A minibinder for a VOC family protein from Telluria

The target is a VOC family protein from the Telluria group; the sequence may be one domain of it.
Target sequence: MRTASGEFYDRIESAFLMMAPVKITIPVSDYEKVERYYKDVLQFELQEDLFFLPNGARDVALKLLIVDAASRETSPPRRHFPIFSFLLHSNFMSYCDKLMSRGAVFESVISHPGGYYALLSDPEGNQFEVECENFDEVNKGVDPFSWPFYKRY
Starting binder sequence: SIDEEAILEGIPDEYIEAFALVPAANKAFVVILLDPEKYDDLDKEEAEERIREYLSELGYEGYVYILPSNDEENKGRRLFNFPGRRRR

Here is the predicted structure of the unmutated complex.
């Protein structure tokens, strides 16, 4: 390990307060393309080689790991497990609209009795989810009925 | 794939006014709207638990809602006809 990384681990003395963040590994073939997506489209915060949600929390990190495209040829068929998900507290429709304007690809947006759900894909097809348990008033200038992937139940 | 008959097992057809099943990734959203006069005759908690267990066996995390069709909290949000069970 690099000296800077090693110093981080050396400070873990005991107790839960010293635990390292949970890291989620995201396989990528074209690192620069995917990095730009997380930085510019999702606006996640990059610190060294780790991405964090843009809310100041540092307890979960995403790491983009370069994987040879040939070694990915045996991907599991018919398995669609999102790699991560995060919860919005409010303003779900406005958030989705902003992501779309920056180039995010939505597989579906569902309004259901318990809240909102969105399924998205990064540029290499890694799926992730955004959920919100609070219904919000439709943001002015946002019309979810115009989205081909929006369904209300 | 998810069998709609398995989901609706134990729910009399005459109780059901609308039904929707929406899979997305490893999630499945199930909405069942019941005749309000029959709603209280069904053990909704037992039905919801059974449906979640069935979906879990298939690898889905189930979001299951059994509601009376006159539920005012959600009534304005259900402007679409449900694709539902065989009677849309």
């Amino acid at each position: 390990m690099r000296t800077a990384s090693g110093e981080f681990y050396d400070r873990i003395e005991s107790a839960f307060l010293m635990m390292a963040p949970v890291k989620i590994t995201i396989p990528v073939s074209d690192y620069e393309k995917v990095e730009r997506y997380y930085k510019d489209v999702l606006q996640f915060e990059l610190q060294e080689d780790l991405f964090f949600l843009p809310n100041g929390a540092r307890d979960v990190a995403l790491k983009l790991l370069i994987v040879d495209a040939a070694s990915r040829e045996t991907s599991p068929p018919r398995r669609h497990f999102p790699i991560f998900s995060f919860l919005l507290h409010s303003n779900f429709m406005s958030y989705c609209d902003k992501l779309m304007s920056r180039g995010a690809v939505f597989e579906s947006v569902i309004s259901h009795p318990g809240g909102y759900y969105a399924l998205l894909s990064d540029p290499e097809g890694n799926q992730f989810e955004v959920e919100c348990e609070n219904f919000d008033e439709v943001n002015k200038g946002v019309d979810p009925f115009s989205w081909p992937f929006y369904k209300r139940y | 794939s998810i069998d709609e008959e398995a989901i609706l097992e134990g729910i009399p057809d005459e109780y059901i006014e609308a039904f929707a099943l929406v899979p997305a990734a490893n999630k499945a959203f199930v909405v069942i709207l019941l005749d309000p006069e029959k709603y209280d005759d069904l053990d909704k908690e037992e039905a919801e638990e059974r449906i979640r267990e069935y979906l879990s066996e298939l690898g889905y995390e189930g979001y299951v809602y059994i509601l009376p069709s006159n539920d005012e909290e959600n009534k304005g949000r259900r402007l679409f006809n449900f694709p539902g069970r065989r009677r849309r």
Structures and binding effects alike are computed here, not measured, and would need experiments to confirm them.

1. What happens with A25Q + Y65L? In the starting design, the first incumbent, Ala25 sits in the loop after strand 1 and packs on the target's Pro82 and Leu119. Tyr65, in strand 3, hydrogen-bonds to the target's His112 and packs on His112, Pro113 and Gly114. Prediction: the mutant is strongly disfavored by the calculation, and the incumbent stays. No reliable placement emerges for either new side chain, so new contacts cannot be read. A likely factor is that leucine cannot make tyrosine's hydrogen bond, though the two changes are not separated.

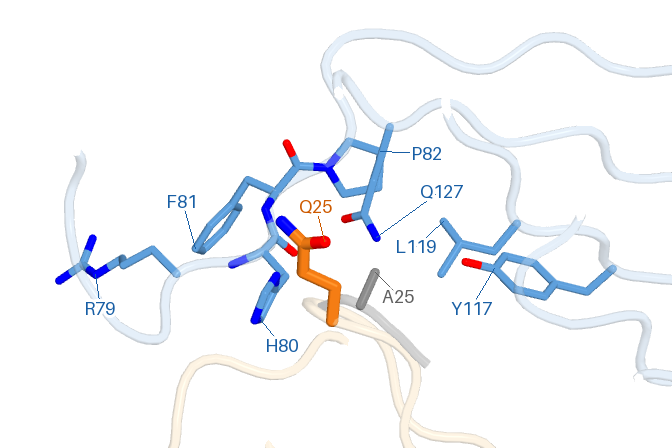
A25Q laid onto the earlier design's pose, near the target's His80, Phe81, Pro82 and Leu119, with the old side chain gray, the new one orange and target residues blue. These views use one predicted model apiece and draw its polar contacts as dashes; the discussion ignores those that don't recur across predictions.

2. Suppose Ala25 becomes a greasier residue instead: A25V + R78V. Ala25 still packs on the target's Pro82 and Leu119, while Arg78, in the C-terminal loop, only grazes Arg152 and Tyr153. Does the added bulk help? Prediction: the calculation disfavors this pair, and the incumbent is unchanged. Val25 touches Leu119 but no longer Pro82, and Val78 merely brushes Ser111. The binder shifts, and Asn74 and Phe80 lose their packing on Pro113 and Phe145. Perhaps the larger side chain fits less well at position 25, but the partner change clouds this.

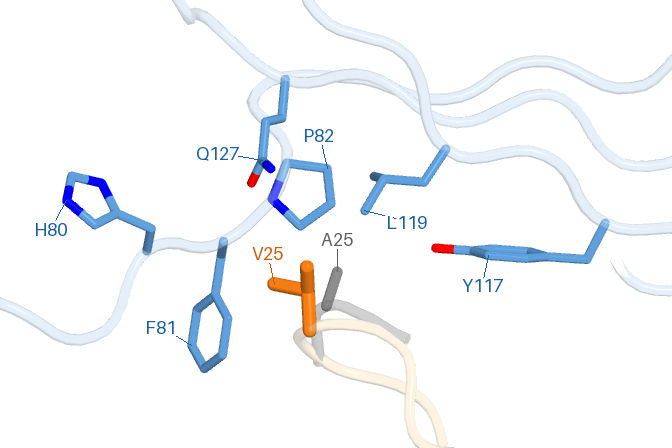
A25V beside the target's Pro82 and Leu119.

3. How much does a positive charge matter in strand 2? The mutant is K27F + R78K. Lys27 packs on the target's Tyr117 and forms a salt bridge with Glu129; Arg78 has only slight contact with Arg152 and Tyr153. Prediction: strongly disfavored by the calculation, so nothing is carried forward. The model gives no trustworthy position for Phe27 or Lys78. Phenylalanine is uncharged and cannot pair with Glu129, which may account for part of the loss.

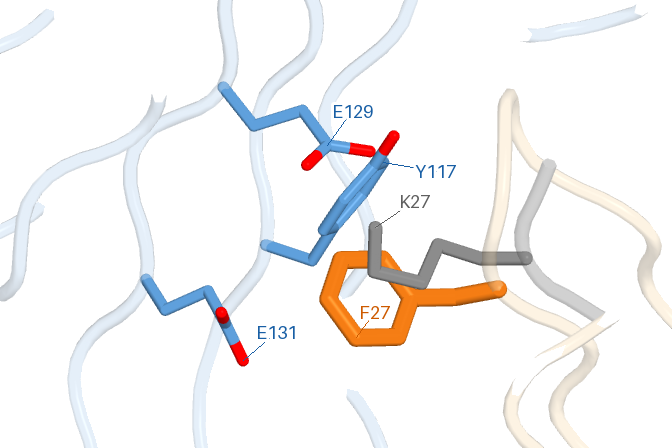
K27F near the target's Tyr117, Glu129 and Glu131.

4. Can a large aromatic residue replace a small one in strand 1? Take A24Y + G76D. Ala24 packs on the target's Tyr117, and Gly76, in the C-terminal loop, lies close to Arg152 with little real contact. Prediction: the calculation strongly disfavors the mutant, and the incumbent remains. Tyr24 does reach more of the target, packing on Ser108, Ile110 and Tyr117, while Asp76 finds no steady partner. The binder moves, and Tyr65 loses its packing on His112, as Phe80 does on Arg152. The likely reason is size: the bulky ring may displace contacts made elsewhere.

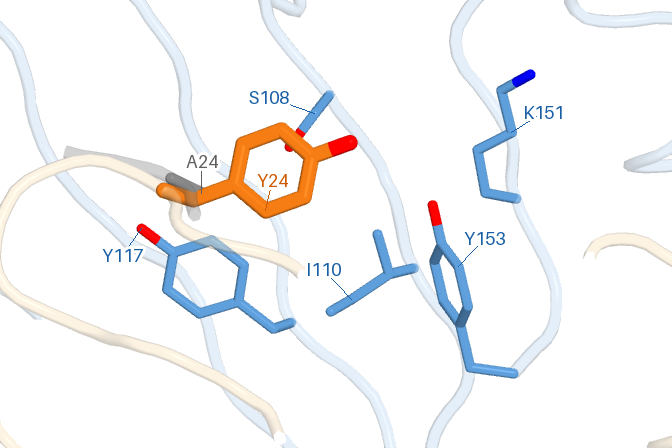
A24Y against the target's Ser108, Ile110 and Tyr117.

5. What if the neighboring strand changes too? In A24Y + F29W, Ala24 again starts out packed on the target's Tyr117, and Phe29, in strand 2, packs on Ile110, His112 and Tyr117. Prediction: strongly disfavored by the calculation; both original residues stay. No dependable pose is found for either new side chain. Two larger aromatic groups may be too much for this region, but the model cannot show how they would sit.

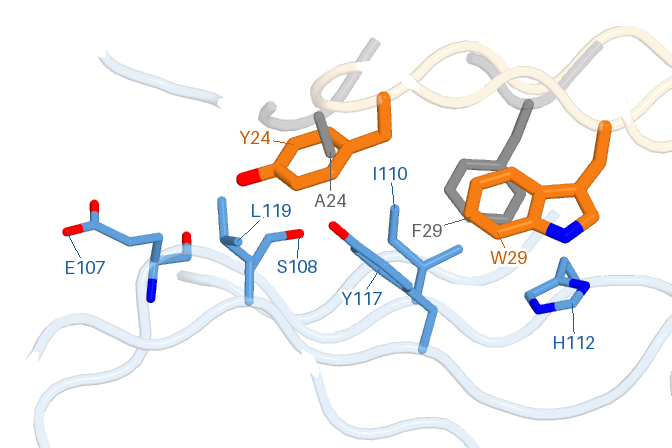
A24Y + F29W near the target's Ile110, His112 and Tyr117.

6. Next, remove a side chain in strand 2 and trim one in the C-terminal loop: K27G + F80L. Lys27 packs on the target's Tyr117 and pairs with Glu129, while Phe80 packs on Phe145 and Arg152. Is either needed? Prediction: this pair is disfavored by the calculation, again strongly, and the incumbent holds. The new residues cannot be placed with confidence. Glycine has no side chain to carry the charge or cover Tyr117, a plausible cost, though the loss of the aromatic ring at position 80 could also contribute.

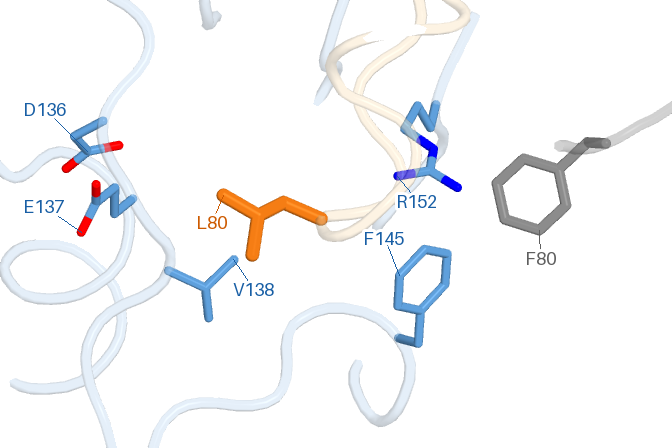
F80L laid onto the earlier design's pose, near the target's Phe145 and Arg152.

7. Could tyrosine serve where lysine sits? The mutant is N26I + K27Y. Asn26, in the loop before strand 2, shares a backbone-to-backbone hydrogen bond with the target's His80 and packs on Phe81; Lys27 packs on Tyr117 and pairs with Glu129. Prediction: the calculation comes out strongly against it, and neither change is kept. Tyr27 packs on Tyr117, Glu129 and Glu131 and hydrogen-bonds to Glu131. Ile26 still packs on Phe81 but loses the bond to His80. The binder shifts: Lys75, Arg77 and Arg78 gain hydrogen bonds at Arg152 and Tyr153, while Asn74 and Phe80 lose their packing. One inference is that tyrosine's new contacts do not replace lysine's charge.

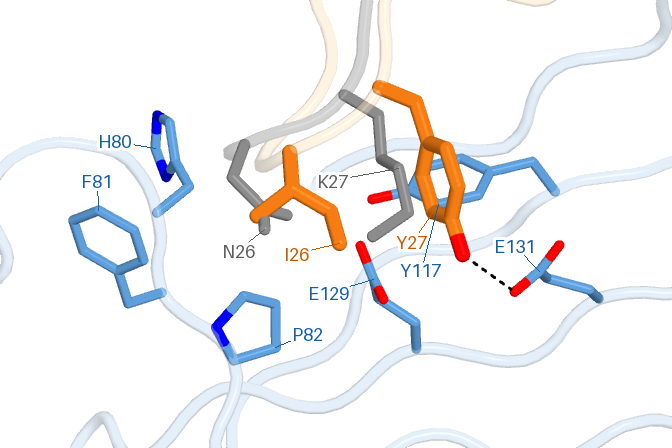
N26I + K27Y near the target's Phe81, Tyr117, Glu129 and Glu131.

8. Does a flexible, greasy side chain suit position 65? Try G59A + Y65M. Gly59, in a loop, just grazes the target's Phe81. Tyr65 hydrogen-bonds to His112 and packs on His112, Pro113 and Gly114. Prediction: disfavored by the calculation, so tyrosine and glycine stay. Met65 packs only on Pro113, and Ala59 makes no more contact than glycine did. The pose shifts, and Asn74 comes away from Pro113. Methionine lacks the hydroxyl and aromatic ring of tyrosine, which probably explains its smaller set of contacts.

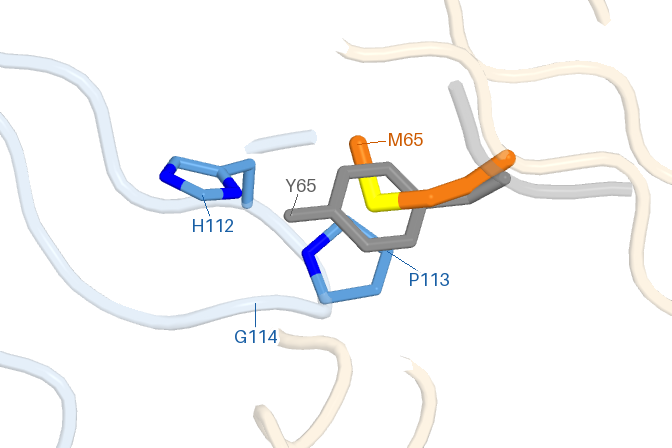
Y65M beside the target's His112, Pro113 and Gly114.

9. What of residues that do not touch the target? In K38L + E61I, Lys38 lies in helix 2 and Glu61 in strand 3, and neither has a steady target contact. Prediction: the mutant is favored by the calculation and becomes the new incumbent, carrying both changes. Leu38 and Ile61 still touch nothing on the target. Elsewhere, Arg77 now packs on Pro113 and its side chain hydrogen-bonds to the backbone of Tyr153, while Asn74 loses Pro113 and Phe80 loses Phe145. The contacts do not explain the gain directly; an effect within the binder is possible.

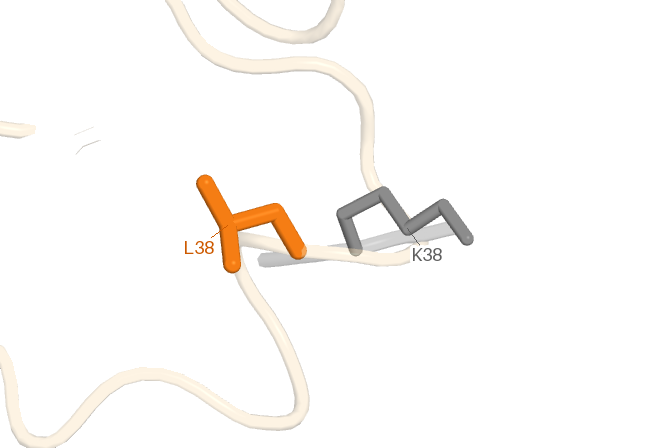
K38L, with no target residue close enough to be drawn.

10. Now two changes near the C-terminal end: F80Q + R85K. In the new incumbent, neither Phe80 nor Arg85 has a steady target contact. Does swapping them matter? Prediction: yes, the calculation favors the pair, and both changes join K38L + E61I in the incumbent. Gln80 and Lys85 remain off the target. Val31 gains packing on Tyr153, and the backbones of Glu73 and Lys75 gain hydrogen bonds to Arg152. Replacing an exposed greasy ring with a polar side chain may be helpful, but the shared trial cannot assign the gain.

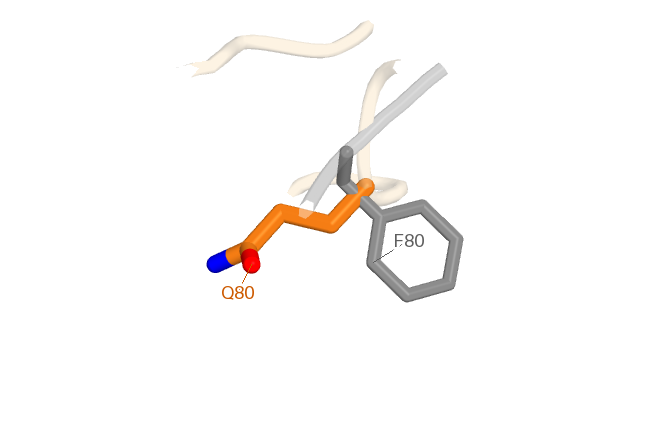
F80Q, with no target residue close enough to be drawn.

11. Would phenylalanine do better than tyrosine at position 24? The mutant is A24F + G76T. Ala24 packs on the target's Tyr117; Gly76 has only marginal contact with Arg152. Prediction: the calculation disfavors it, and the incumbent is kept. Phe24 packs on Ser108, Ile110 and Tyr117, Thr76 hydrogen-bonds to Arg152, and Glu73 forms a salt bridge with Arg152. Yet Ala25 loses Leu119, Asn26 loses its backbone bond with His80, and Tyr63 loses its hydrogen bond to Glu131. Again, bulk at position 24 may cost more than its added packing returns.

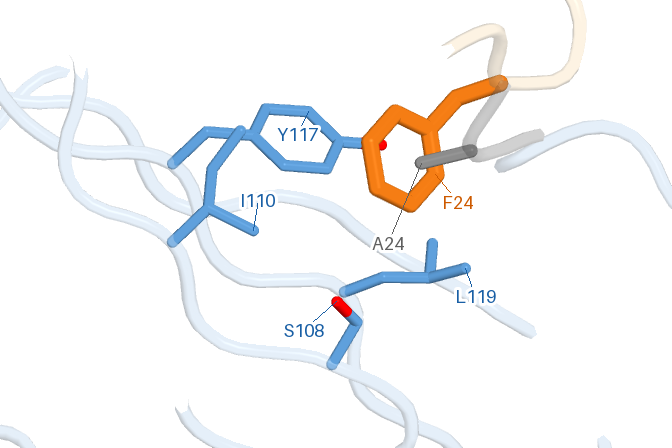
A24F against the target's Ser108, Ile110 and Tyr117.

12. If an aromatic ring is useful at position 65, is a bigger one better? Consider Y65W + G76Y. Tyr65 hydrogen-bonds to the target's His112 and packs on His112, Pro113 and Gly114, and Gly76 scarcely meets Arg152. Prediction: strongly disfavored by the calculation, with no change to the incumbent. Trp65 packs on the same three residues but loses the hydrogen bond, and Tyr76 finds no steady contact. The binder shifts, Glu73 and Lys75 lose their backbone bonds to Arg152, and Arg77 moves from Arg152 to Phe135. Packing alone seems insufficient at position 65, although the large residue at 76 may share the blame.

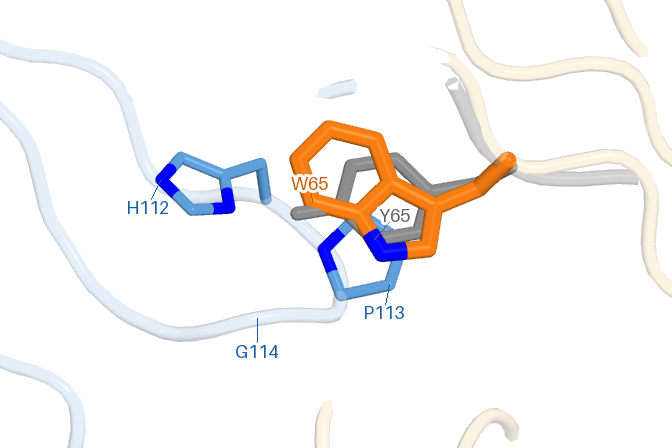
Y65W beside the target's His112, Pro113 and Gly114.

13. What do polar side chains do at the edge of strand 1? In V22K + A25N, Val22 packs on the target's Tyr153, and Ala25 packs on His80, Pro82 and Leu119. Prediction: the calculation strongly disfavors the mutant, and the incumbent stands. Lys22 has no steady contact. Asn25 keeps only His80 and hydrogen-bonds through its side chain to the backbone of Arg79. The binder shifts: Leu21 and Pro23 pack on Ile110, and Pro23 also on Tyr117, but Ala20, Ala24 and Asn26 lose their contacts. Swapping greasy residues for polar ones probably weakens the packing here.

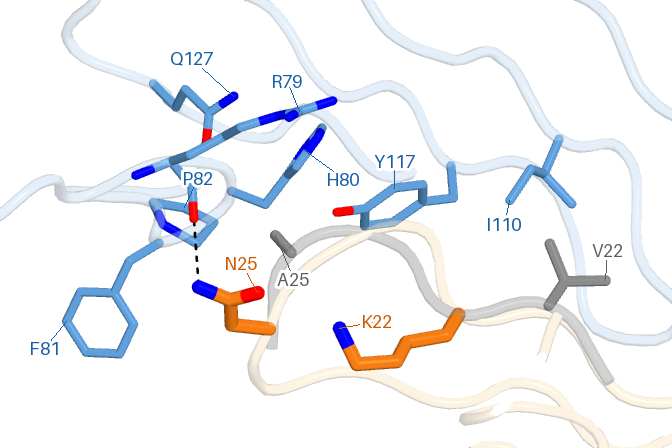
V22K + A25N near the target's His80, Pro82, Ile110 and Tyr117.

14. Can strand 3 accept a positive charge facing the target's acidic residues? The mutant is Y60L + Y63K. Tyr60, in a loop, has no steady target contact, while Tyr63 packs on His112 and hydrogen-bonds to Glu131. Prediction: strongly disfavored by the calculation, so both tyrosines remain. Lys63 makes no steady contact despite its charge, and Leu60 only skims Arg79. The pose shifts, with Ala20 and Val22 leaving Tyr153 and Ala24 moving from Tyr117 to His80. Losing the aromatic ring at 63 may matter, though Y60L could contribute as well.

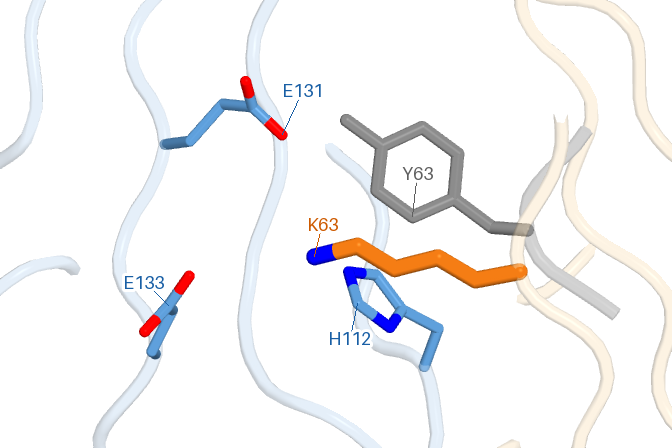
Y63K near the target's His112 and Glu131.

15. If charge matters at position 27, will arginine do? Take K27R + R77Y. Lys27 packs on the target's Tyr117 and pairs with Glu129. Arg77 packs on Arg152 and Tyr153 and its side chain hydrogen-bonds to the backbone of Tyr153, despite lying near the like charge of Arg152. Prediction: the calculation strongly disfavors the pair, and the incumbent is unchanged. Arg27 forms salt bridges with both Glu129 and Glu131, and Tyr77 packs on Pro113 and Tyr153. Gly76 gains a backbone bond to Arg152, but Glu73 and Lys75 lose theirs, and Val31 loses Tyr153. The extra salt bridge does not rescue the mutant; disruption in the C-terminal loop is one possible cause.

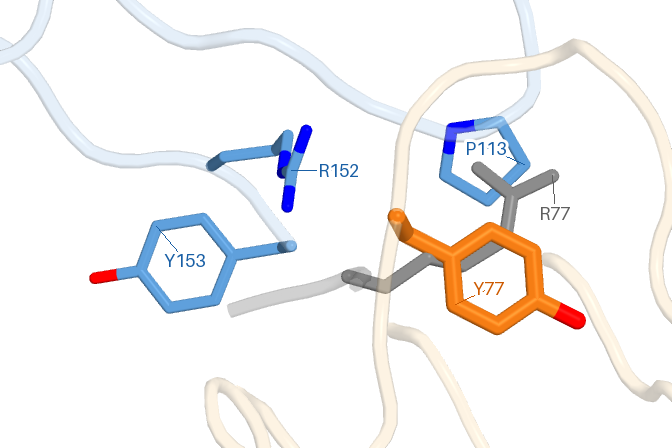
R77Y with the old binder laid onto the new pose, near the target's Pro113, Arg152 and Tyr153.

16. And a greasy chain without charge at position 27? In K27L + K75R, Lys27 again packs on the target's Tyr117 and pairs with Glu129, while Lys75 offers a backbone hydrogen bond to Arg152. Prediction: strongly disfavored by the calculation, and neither change is adopted. Leu27 still packs on Tyr117 but has no salt bridge. Arg75 keeps the backbone bond, and Ala24 gains one to Tyr117. With so much else preserved, the missing charge is a reasonable suspect, though K75R is not excluded.

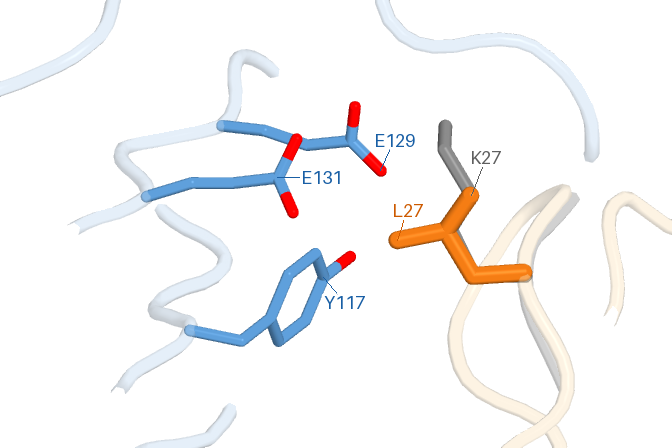
K27L near the target's Tyr117, Glu129 and Glu131.

17. Last, can two new side chains find more to hold? The mutant is A20S + K75Y. Ala20, in strand 1, packs on the target's Tyr153, and Lys75 hydrogen-bonds to Arg152 through its backbone. Prediction: the calculation strongly disfavors this pair too, leaving the incumbent in place. Ser20 keeps its packing and adds a hydrogen bond to Tyr153, while Tyr75 packs on Pro113 and Tyr153. But the binder shifts: the backbone bonds of residues 73 and 75 to Arg152 disappear, and Arg77 loses Tyr153. The bulky Tyr75 may disturb the loop, outweighing the new contacts.

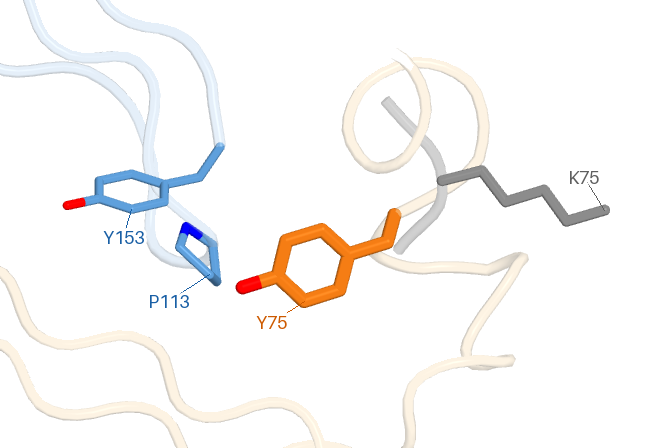
K75Y with the old binder laid onto the new pose, near the target's Pro113 and Tyr153.

The best design overall is therefore the incumbent from the tenth mutant, carrying K38L + E61I + F80Q + R85K. The calculation favors it strongly over the starting design, and its modelled interface is confident.
Final binder sequence: SIDEEAILEGIPDEYIEAFALVPAANKAFVVILLDPELYDDLDKEEAEERIREYLSELGYIGYVYILPSNDEENKGRRLQNFPGKRRR

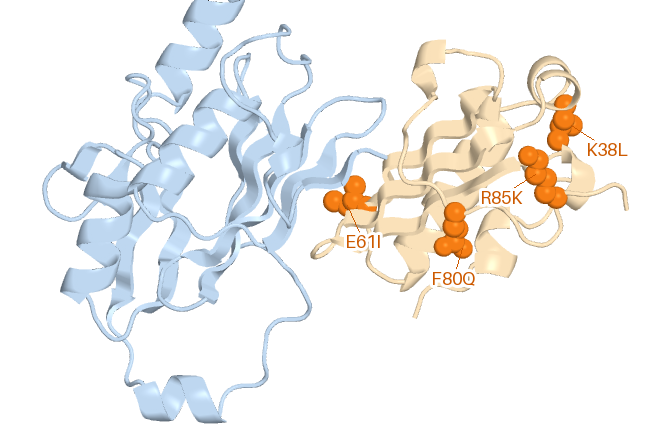
The whole final complex, with the target pale blue, the binder pale orange and the side chains that differ from the start shown as orange spheres.

What does this target want from a binder, then? The predictions favor lysine at position 27, where it packs on the target's Tyr117 and pairs with Glu129. Phenylalanine, glycine, tyrosine, arginine and leucine all fare much worse there, each alongside another change; arginine's result suggests that charge alone is not enough. They also favor tyrosine at 65, combining an aromatic surface with a hydrogen bond to His112, over leucine, methionine or tryptophan. Tyrosine at 63, next to His112 and Glu131, looks preferable to lysine.

Strand 1 appears to want small or modest greasy side chains: alanine at 24 and 25, and valine at 22. Large aromatics at 24 gain contacts but lose favor, and polar residues at 22 and 25 do poorly in their pairs. Phe29, Val31 and Leu67 supply further packing around Ile110, His112 and Pro113, but Phe29 is tested only once, in a pair, and the other two not at all.

In the C-terminal loop, the backbones of residues 73, 75 and 78 meet Arg152, and Arg77 reaches Tyr153. It seems prudent to avoid bulky changes at 75 to 77 that could disturb this arrangement. Away from the contacts, greasy residues at 38 and 61, and then glutamine at 80 with lysine at 85, accompany the predicted gains, with the share of each change unresolved.